Student: What is the target, and where does the binder sit?

Tutor: It is a stress-response A/B barrel domain-containing protein from Burkholderiales, possibly just one domain of it. The site is a mainly helical surface, with hydrophobic side chains among charged ones, bordered by loops. All structures and binding effects here are computed, not measured.

Student: The target sequence is: MIKHIVMWNIRGETADKKRVSALFVKSRFETLIGVIPGLTSLEVGLDTSGVDYACDVVLYTEFADQQALENYATHPEHLRVKQEIGDLRISRYQVDYPWDVAETVERAI

The starting nanobody is: QVQLQESGGGLVQAGGSLRLSCAASGSSLSSYYTTWYRQAPGKQREWVATMLPGGGTVYASSVEGRFTLSRDNAKNTVYLQMNSLKPEDTAVYYCNLIKGTVSYWGQGTQVTVSS

This is the structural model for those sequences.
């Protein structure tokens, strides 16, 4: 399993405008649930900390394997979402890593 | 079945204004994300602005401050007021309604801004 975690800052001159835009981004990514092959988990979170170094939005995704993640990058439904949210995302930070729950539990003990 | 009719396009000089209309039939606009896209010749379709079902609005940076969305629920119509028009705003403008994965498109209205 691959975890693909992306954080964005969202364009907006006020916290209220950023919140409306973040909710819109969240709603568009949630349309990918059940339509992307090998996308096994999707969650979008909005920051509540308000600290200066926080991003505004996180996309948390899990993919069955690396090929599923690569296919997602060019999938027509993902490209639709990117078109719908336009230039609302003004910075991007990303971590991708492999994960196996059974292996992780054994190593932690 | 939802049907959309765009109108209000035309030829205008730079600095001018136009108001586009997207009239819907078959369902209430208030249950949809109502989006304007535009497409210039030889370019990909570009997102312009969206009204959320709750009435919140979001704009592309290229139009923010110049374009304003509004909705008249009695007429089941969304308006795009376009002020301070520039030659780069020249395009066919499309109205799009989205709810989940369901999407409806209008046929488009031409906006031409001369310098």
């Amino acid at each position: 399993m691959i975890k693909h975690i992306v954080m964005w800052n969202i364009r907006g001159e006020t916290a209220d405008k950023k919140r409306v835009s973040a909710l819109f981004v969240k709603s568009r990514f949630e349309t990918l649930i059940g339509v992307i092959p090998g996308l096994t988990s999707l969650e979008v979170g909005l920051d509540t900390s308000g600290v200066d170094y926080a991003c505004d939005v996180v996309l948390y995704t899990e993919f069955a394997d690396q090929q599923a993640l690569e296919n997602y990058a060019t999938h027509p439904e993902h490209l639709r979402v990117k078109q719908e949210i336009g230039d609302l995302r003004i910075s991007r930070y990303q971590v991708d890593y492999p994960w196996d729950v059974a292996e992780t539990v054994e190593r932690a003990i | 079945q939802v049907q959309l009719q765009e109108s209000g396009g035309g030829l205008v000089q730079a600095g001018g204004s136009l108001r586009l209309s997207c009239a819907a039939s078959g369902s209430s606009l208030s249950s949809y994300y109502t989006t304007w896209y535009r497409q210039a010749p030889g370019k990909q379709r570009e997102w312009v602005a969206t009204m959320l079902p709750g009435g919140g609005t979001v704009y592309a940076s290229s139009v923010e401050g110049r374009f304003t969305l509004s909705r008249d629920n009695a007429k089941n119509t969304v308006y795009l007021q376009m002020n301070s028009l520039k030659p780069e705003d020249t395009a066919v403008y499309y109205c799009n309604l989205i709810k989940g994965t369901v999407s409806y498109w209008g046929q488009g209205t031409q906006v031409t801004v001369s310098s």

Numbering runs sequentially along each chain, and substitutions are always in the binder. What about Y33F+T101W? In CDR1, Y33 packs against target F24 and hydrogen-bonds to S27, while T101 in CDR3 grazes target T31.

Tutor: This variant is predicted to bind worse than the start, our reference. It has no reliable pose, and either substitution could be responsible.

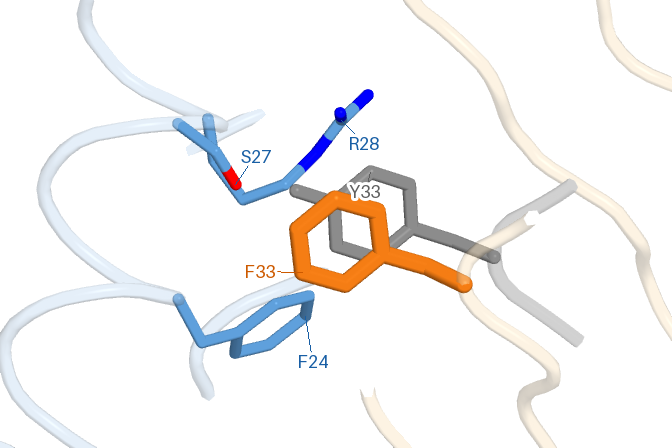
Y33F near target F24, S27 and R28, with the old side chain gray, the new one orange and target residues blue. In every panel, a dashed line is a polar contact in that particular model; the description keeps to bonds found in a majority of the models.

Student: And Y59H+G100I? The backbone of Y59 in CDR2 hydrogen-bonds to target R11, and G100 brushes target R28 and T31.

Tutor: The pair is expected to reduce affinity. Its placement is uncertain, so contacts offer no explanation.

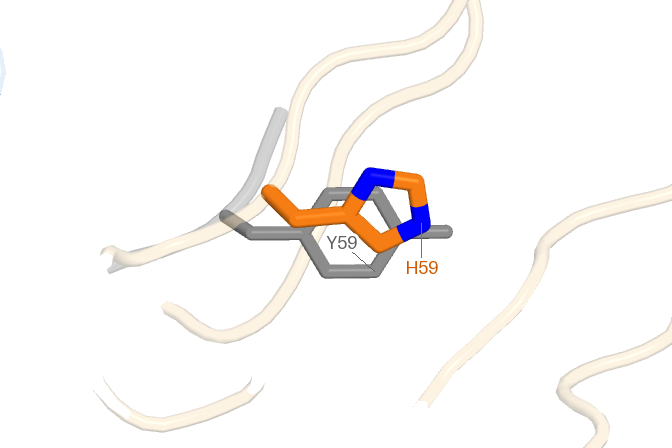
Y59H, with no target residue close enough to draw.

Student: L52 in CDR2 rests on target V20 and F24. What does L52W+G100A do?

Tutor: It is predicted to diminish binding, with no dependable pose. Tryptophan may be too bulky, though G100A could also matter.

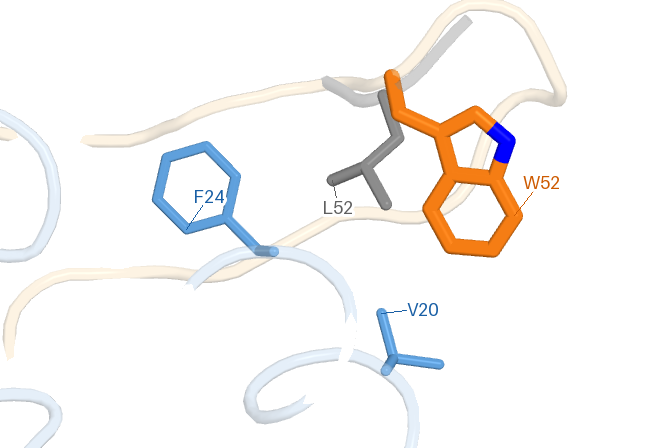
L52W beside target V20 and F24.

Student: How about T57F+V58W? T57 skims target V20, and V58 lies against V20, S21 and F24.

Tutor: This variant is predicted to bind worse, and its pose is unresolved. Two aromatic rings may crowd the helix.

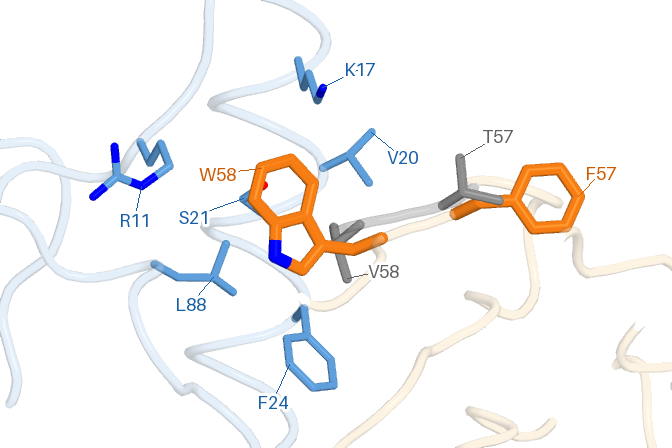
T57F+V58W near target V20, S21, F24 and L88.

Student: I98 in CDR3 contacts target R28 and E84. What about I98V?

Tutor: Predicted binding is about unchanged, so the reference stays. The shorter valine keeps R28 but not E84, and the binder's bonds to target R11 disappear without evident cost.

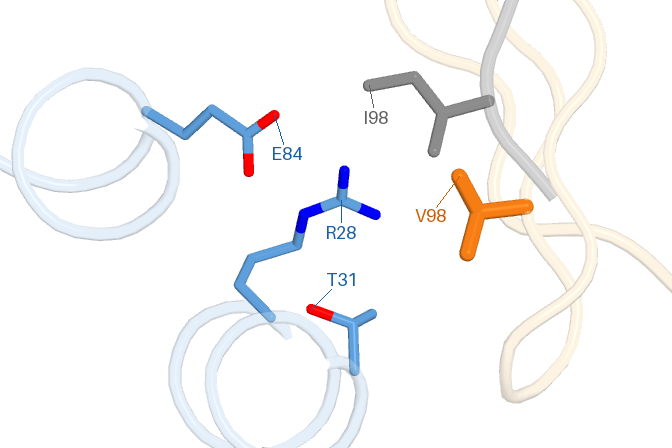
I98V with target R28, T31 and E84.

Student: What if Y33G removes the side chain touching target F24 and S27?

Tutor: That is expected to reduce affinity. No clear pose emerges, perhaps because glycine leaves F24 uncovered.

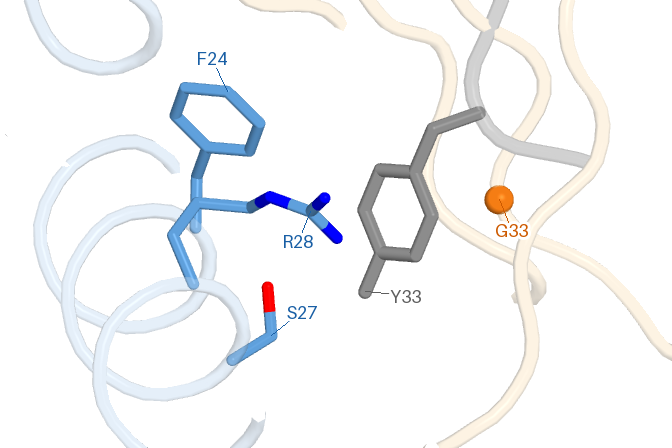
Y33G with target F24, S27 and R28.

Student: And Y33M+L52I, changing both that tyrosine and the leucine on target V20 and F24?

Tutor: Together they are predicted to boost binding, and this becomes the reference. M33 packs against target L23, F24 and S27, while I52 keeps V20. Binder T35 gains target F24, and framework Y37 and Q44 engage target E84 and Q83. The binder may sit more snugly, but neither substitution earns sole credit.

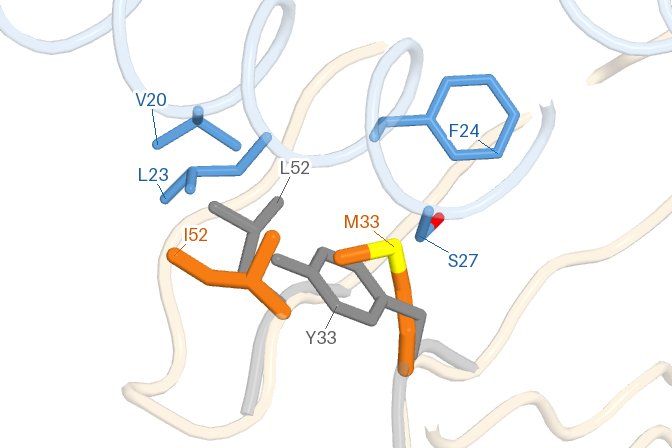
Y33M+L52I with target V20, L23, F24 and S27.

Student: V58 now contacts target V20 and S21, and T101 grazes target E30 and I33. What about V58A+T101R?

Tutor: This is expected to enhance affinity, so both carry forward. A58 touches only S21, R101 finds no stable partner, and binder Y37 loses its bond to target E84. These contacts don't explain the gain, although alanine might relieve crowding.

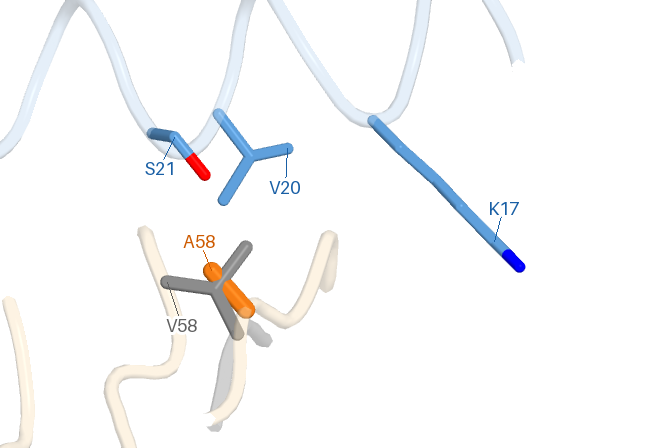
V58A with target K17, V20 and S21.

Student: And I52L+G56P? I52 rests on target V20, which G56 only brushes.

Tutor: The variant is predicted to bind worse. Both new residues pack against V20, and L52 adds target L23, but bonds from binder Y59 and E64 to target R11 vanish, as does S61's backbone bond to target D87. Proline may distort CDR2, though its effect isn't isolated.

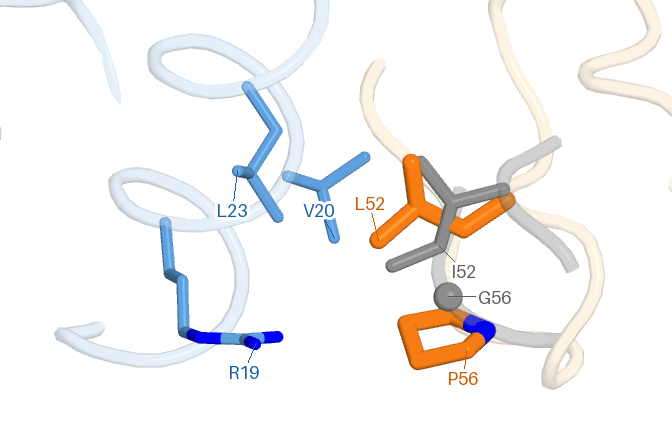
I52L+G56P with target R19, V20 and L23.

Student: M33 covers target L23, F24 and S27. How does M33E fare?

Tutor: It is predicted to diminish binding. Glutamate forms a salt bridge with target R28 and a hydrogen bond with S27, but gives up L23. Stripping water from a charge beside F24 probably costs more than those bonds repay.

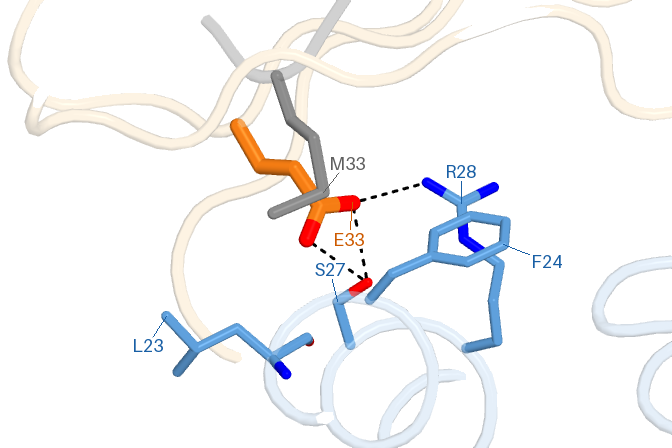
M33E with target L23, F24, S27 and R28.

Student: What about I98R, where isoleucine leans on target R28?

Tutor: It is expected to reduce affinity sharply. No reliable pose remains, plausibly because the two arginines repel.

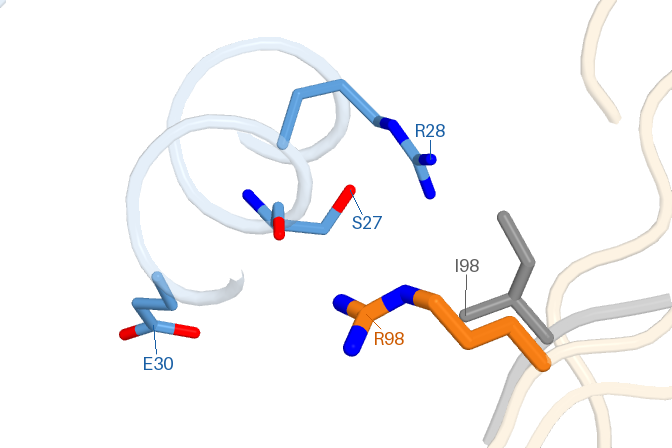
I98R near target S27, R28 and E30.

Student: And Y59E, at the residue whose backbone bonds to target R11?

Tutor: Predicted affinity holds about level, and the reference stays. E59 forms a salt bridge with target K17, while binder E64 loses its bridge to R11 and S61 its backbone bond to target D87. Gains and losses seem to cancel.

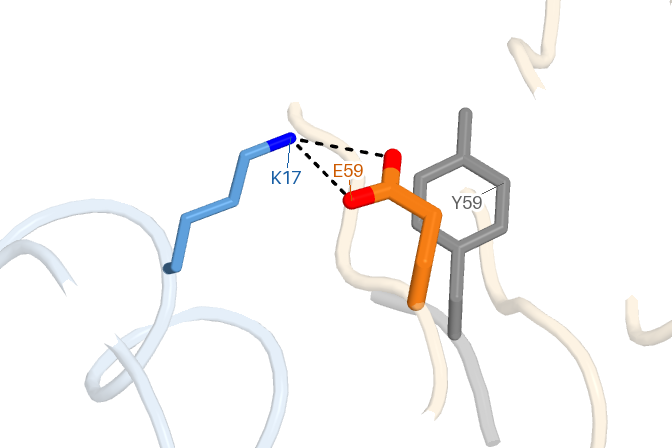
Y59E with target K17.

Student: What does the opposite charge, Y59R, do there?

Tutor: That variant is predicted to bind worse. R59 sits near the positive target K17, and binder E64 again loses R11, this time apparently without compensation.

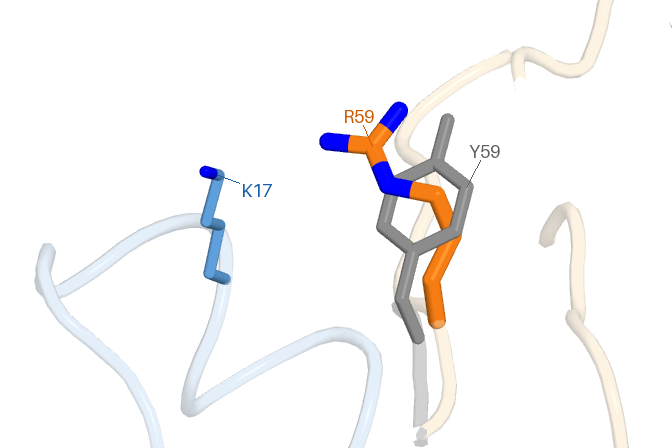
Y59R with target K17.

Student: A58 touches target S21. What about A58F?

Tutor: It is predicted to diminish binding greatly, leaving no trustworthy pose. A ring probably cannot fit so close to the helix.

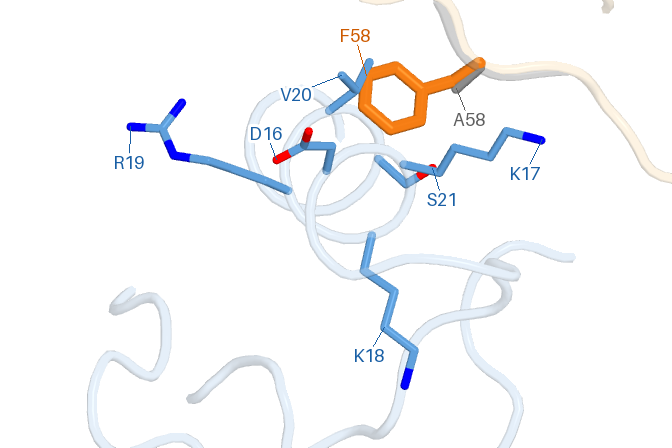
A58F near target K17, V20 and S21.

Student: And T50S+T57I? T50 packs against target F24, and T57 skims V20.

Tutor: Expect a large reduction in affinity. The pose is uncertain. Losing T50's methyl group against F24 may matter, but so may T57I.

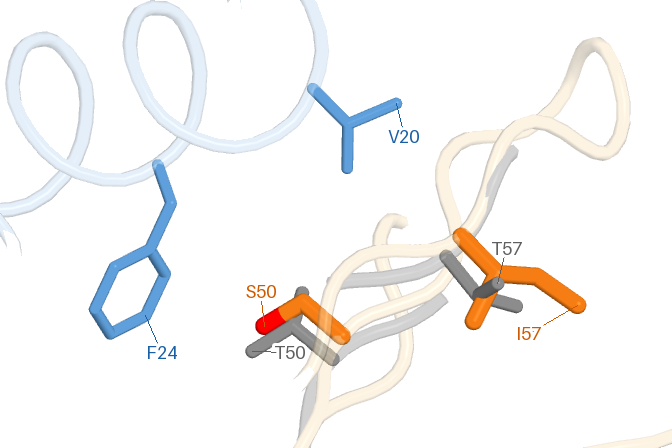
T50S+T57I with target V20 and F24.

Student: How about T35I+A58M, where T35 meets target F24 and A58 meets S21?

Tutor: This is predicted to bind far worse. M58 reaches target S21, F24 and L88, but I35 has no steady contact, and binder W47 loses F24. Methionine may displace its neighbors, though T35I could contribute.

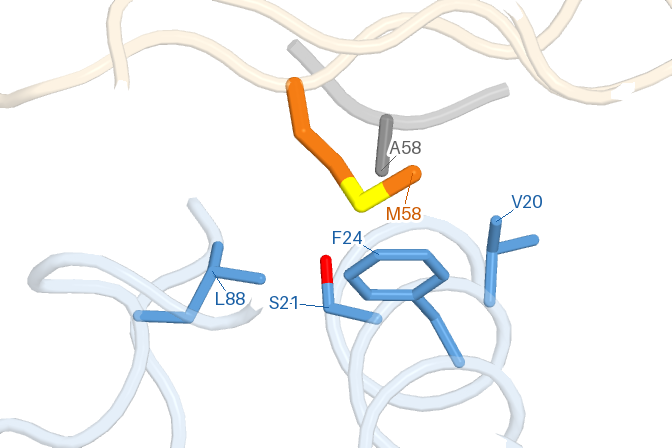
A58M with target V20, S21, F24 and L88.

Student: And G56Y+Y59M? G56 brushes target V20, and Y59's backbone bonds to target R11.

Tutor: The pair is expected to reduce affinity markedly. Y56 reaches target D16, but M59 makes no lasting contact, and binder S61 loses its backbone bond to target D87. Replacing the flexible glycine may reshape CDR2, although the two effects can't be separated.

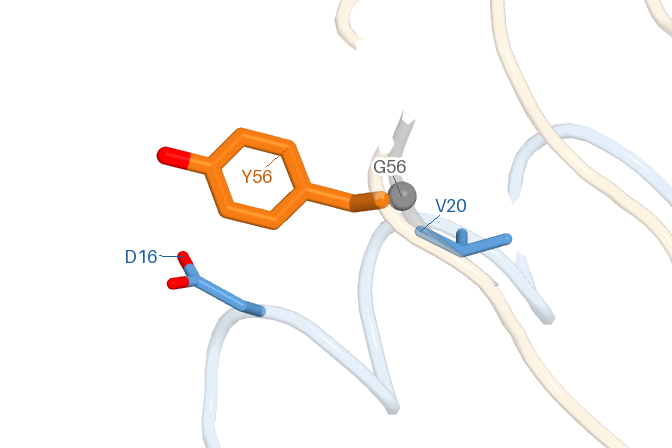
G56Y with target D16 and V20.

Student: What about M33F, replacing the methionine on target L23, F24 and S27?

Tutor: It is predicted to boost binding and becomes the reference. F33 packs against F24 and S27, binder Y37 regains the backbone of target E84, and binder W47 reaches target G86. A rigid hydrophobic ring likely suits F24. This casts suspicion on T101W in the earlier Y33F+T101W variant, though the background differs.

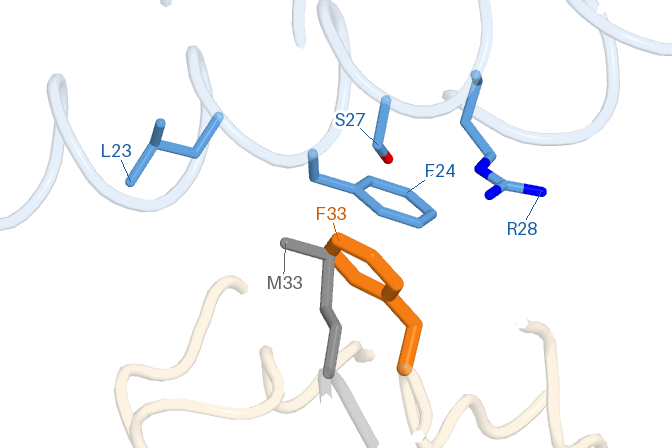
M33F with target L23, F24, S27 and R28.

Student: And I98M, at the isoleucine against target R28?

Tutor: This is expected to enhance affinity and is kept. M98 retains R28 and adds target F24, while binder W47 gains target I85. A longer, flexible, uncharged side chain seems able to span both R28 and F24.

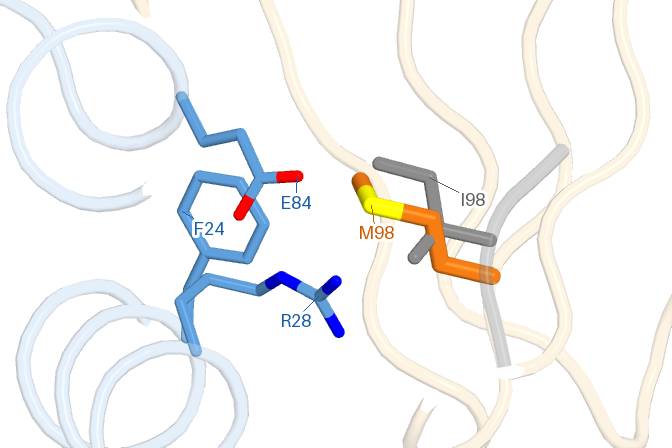
I98M with target F24, R28 and E84.

Student: Which design comes out best overall?

Tutor: The one carrying Y33F+L52I+V58A+I98M+T101R. It is predicted to bind far better than the start, with a confidently modelled interface.

Its sequence is: QVQLQESGGGLVQAGGSLRLSCAASGSSLSSYFTTWYRQAPGKQREWVATMIPGGGTAYASSVEGRFTLSRDNAKNTVYLQMNSLKPEDTAVYYCNLMKGRVSYWGQGTQVTVSS

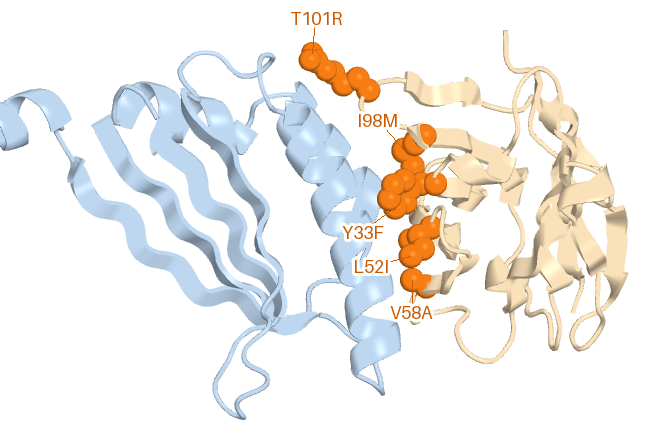
The final complex, with the target pale blue, the binder pale orange and side chains that differ from the start as orange spheres.

Student: So what does this target want from a binder?

Tutor: The predictions favor uncharged packing around target F24, supplied by binder F33, W47, T50 and M98. Position 33 does best with phenylalanine, and 98 with methionine, which also lies against target R28. A medium aliphatic residue at 52 covers target V20, and a small one at 58 fits against target S21.

Polar contacts line the edges: binder Y59 and E64 bond to target R11, S61 to target D87, and Y37 and Q44 to target E84 and Q83. R101 touches target T31 in the final model, but its own benefit is untested.

The predictions disfavor bulk at 58, glycine or glutamate at 33, and positive charge at 59 or 98, facing target K17 and R28. Replacing G56 or G100 also fares poorly, though only in paired substitutions. Extra contacts or salt bridges alone do not ensure better predicted binding.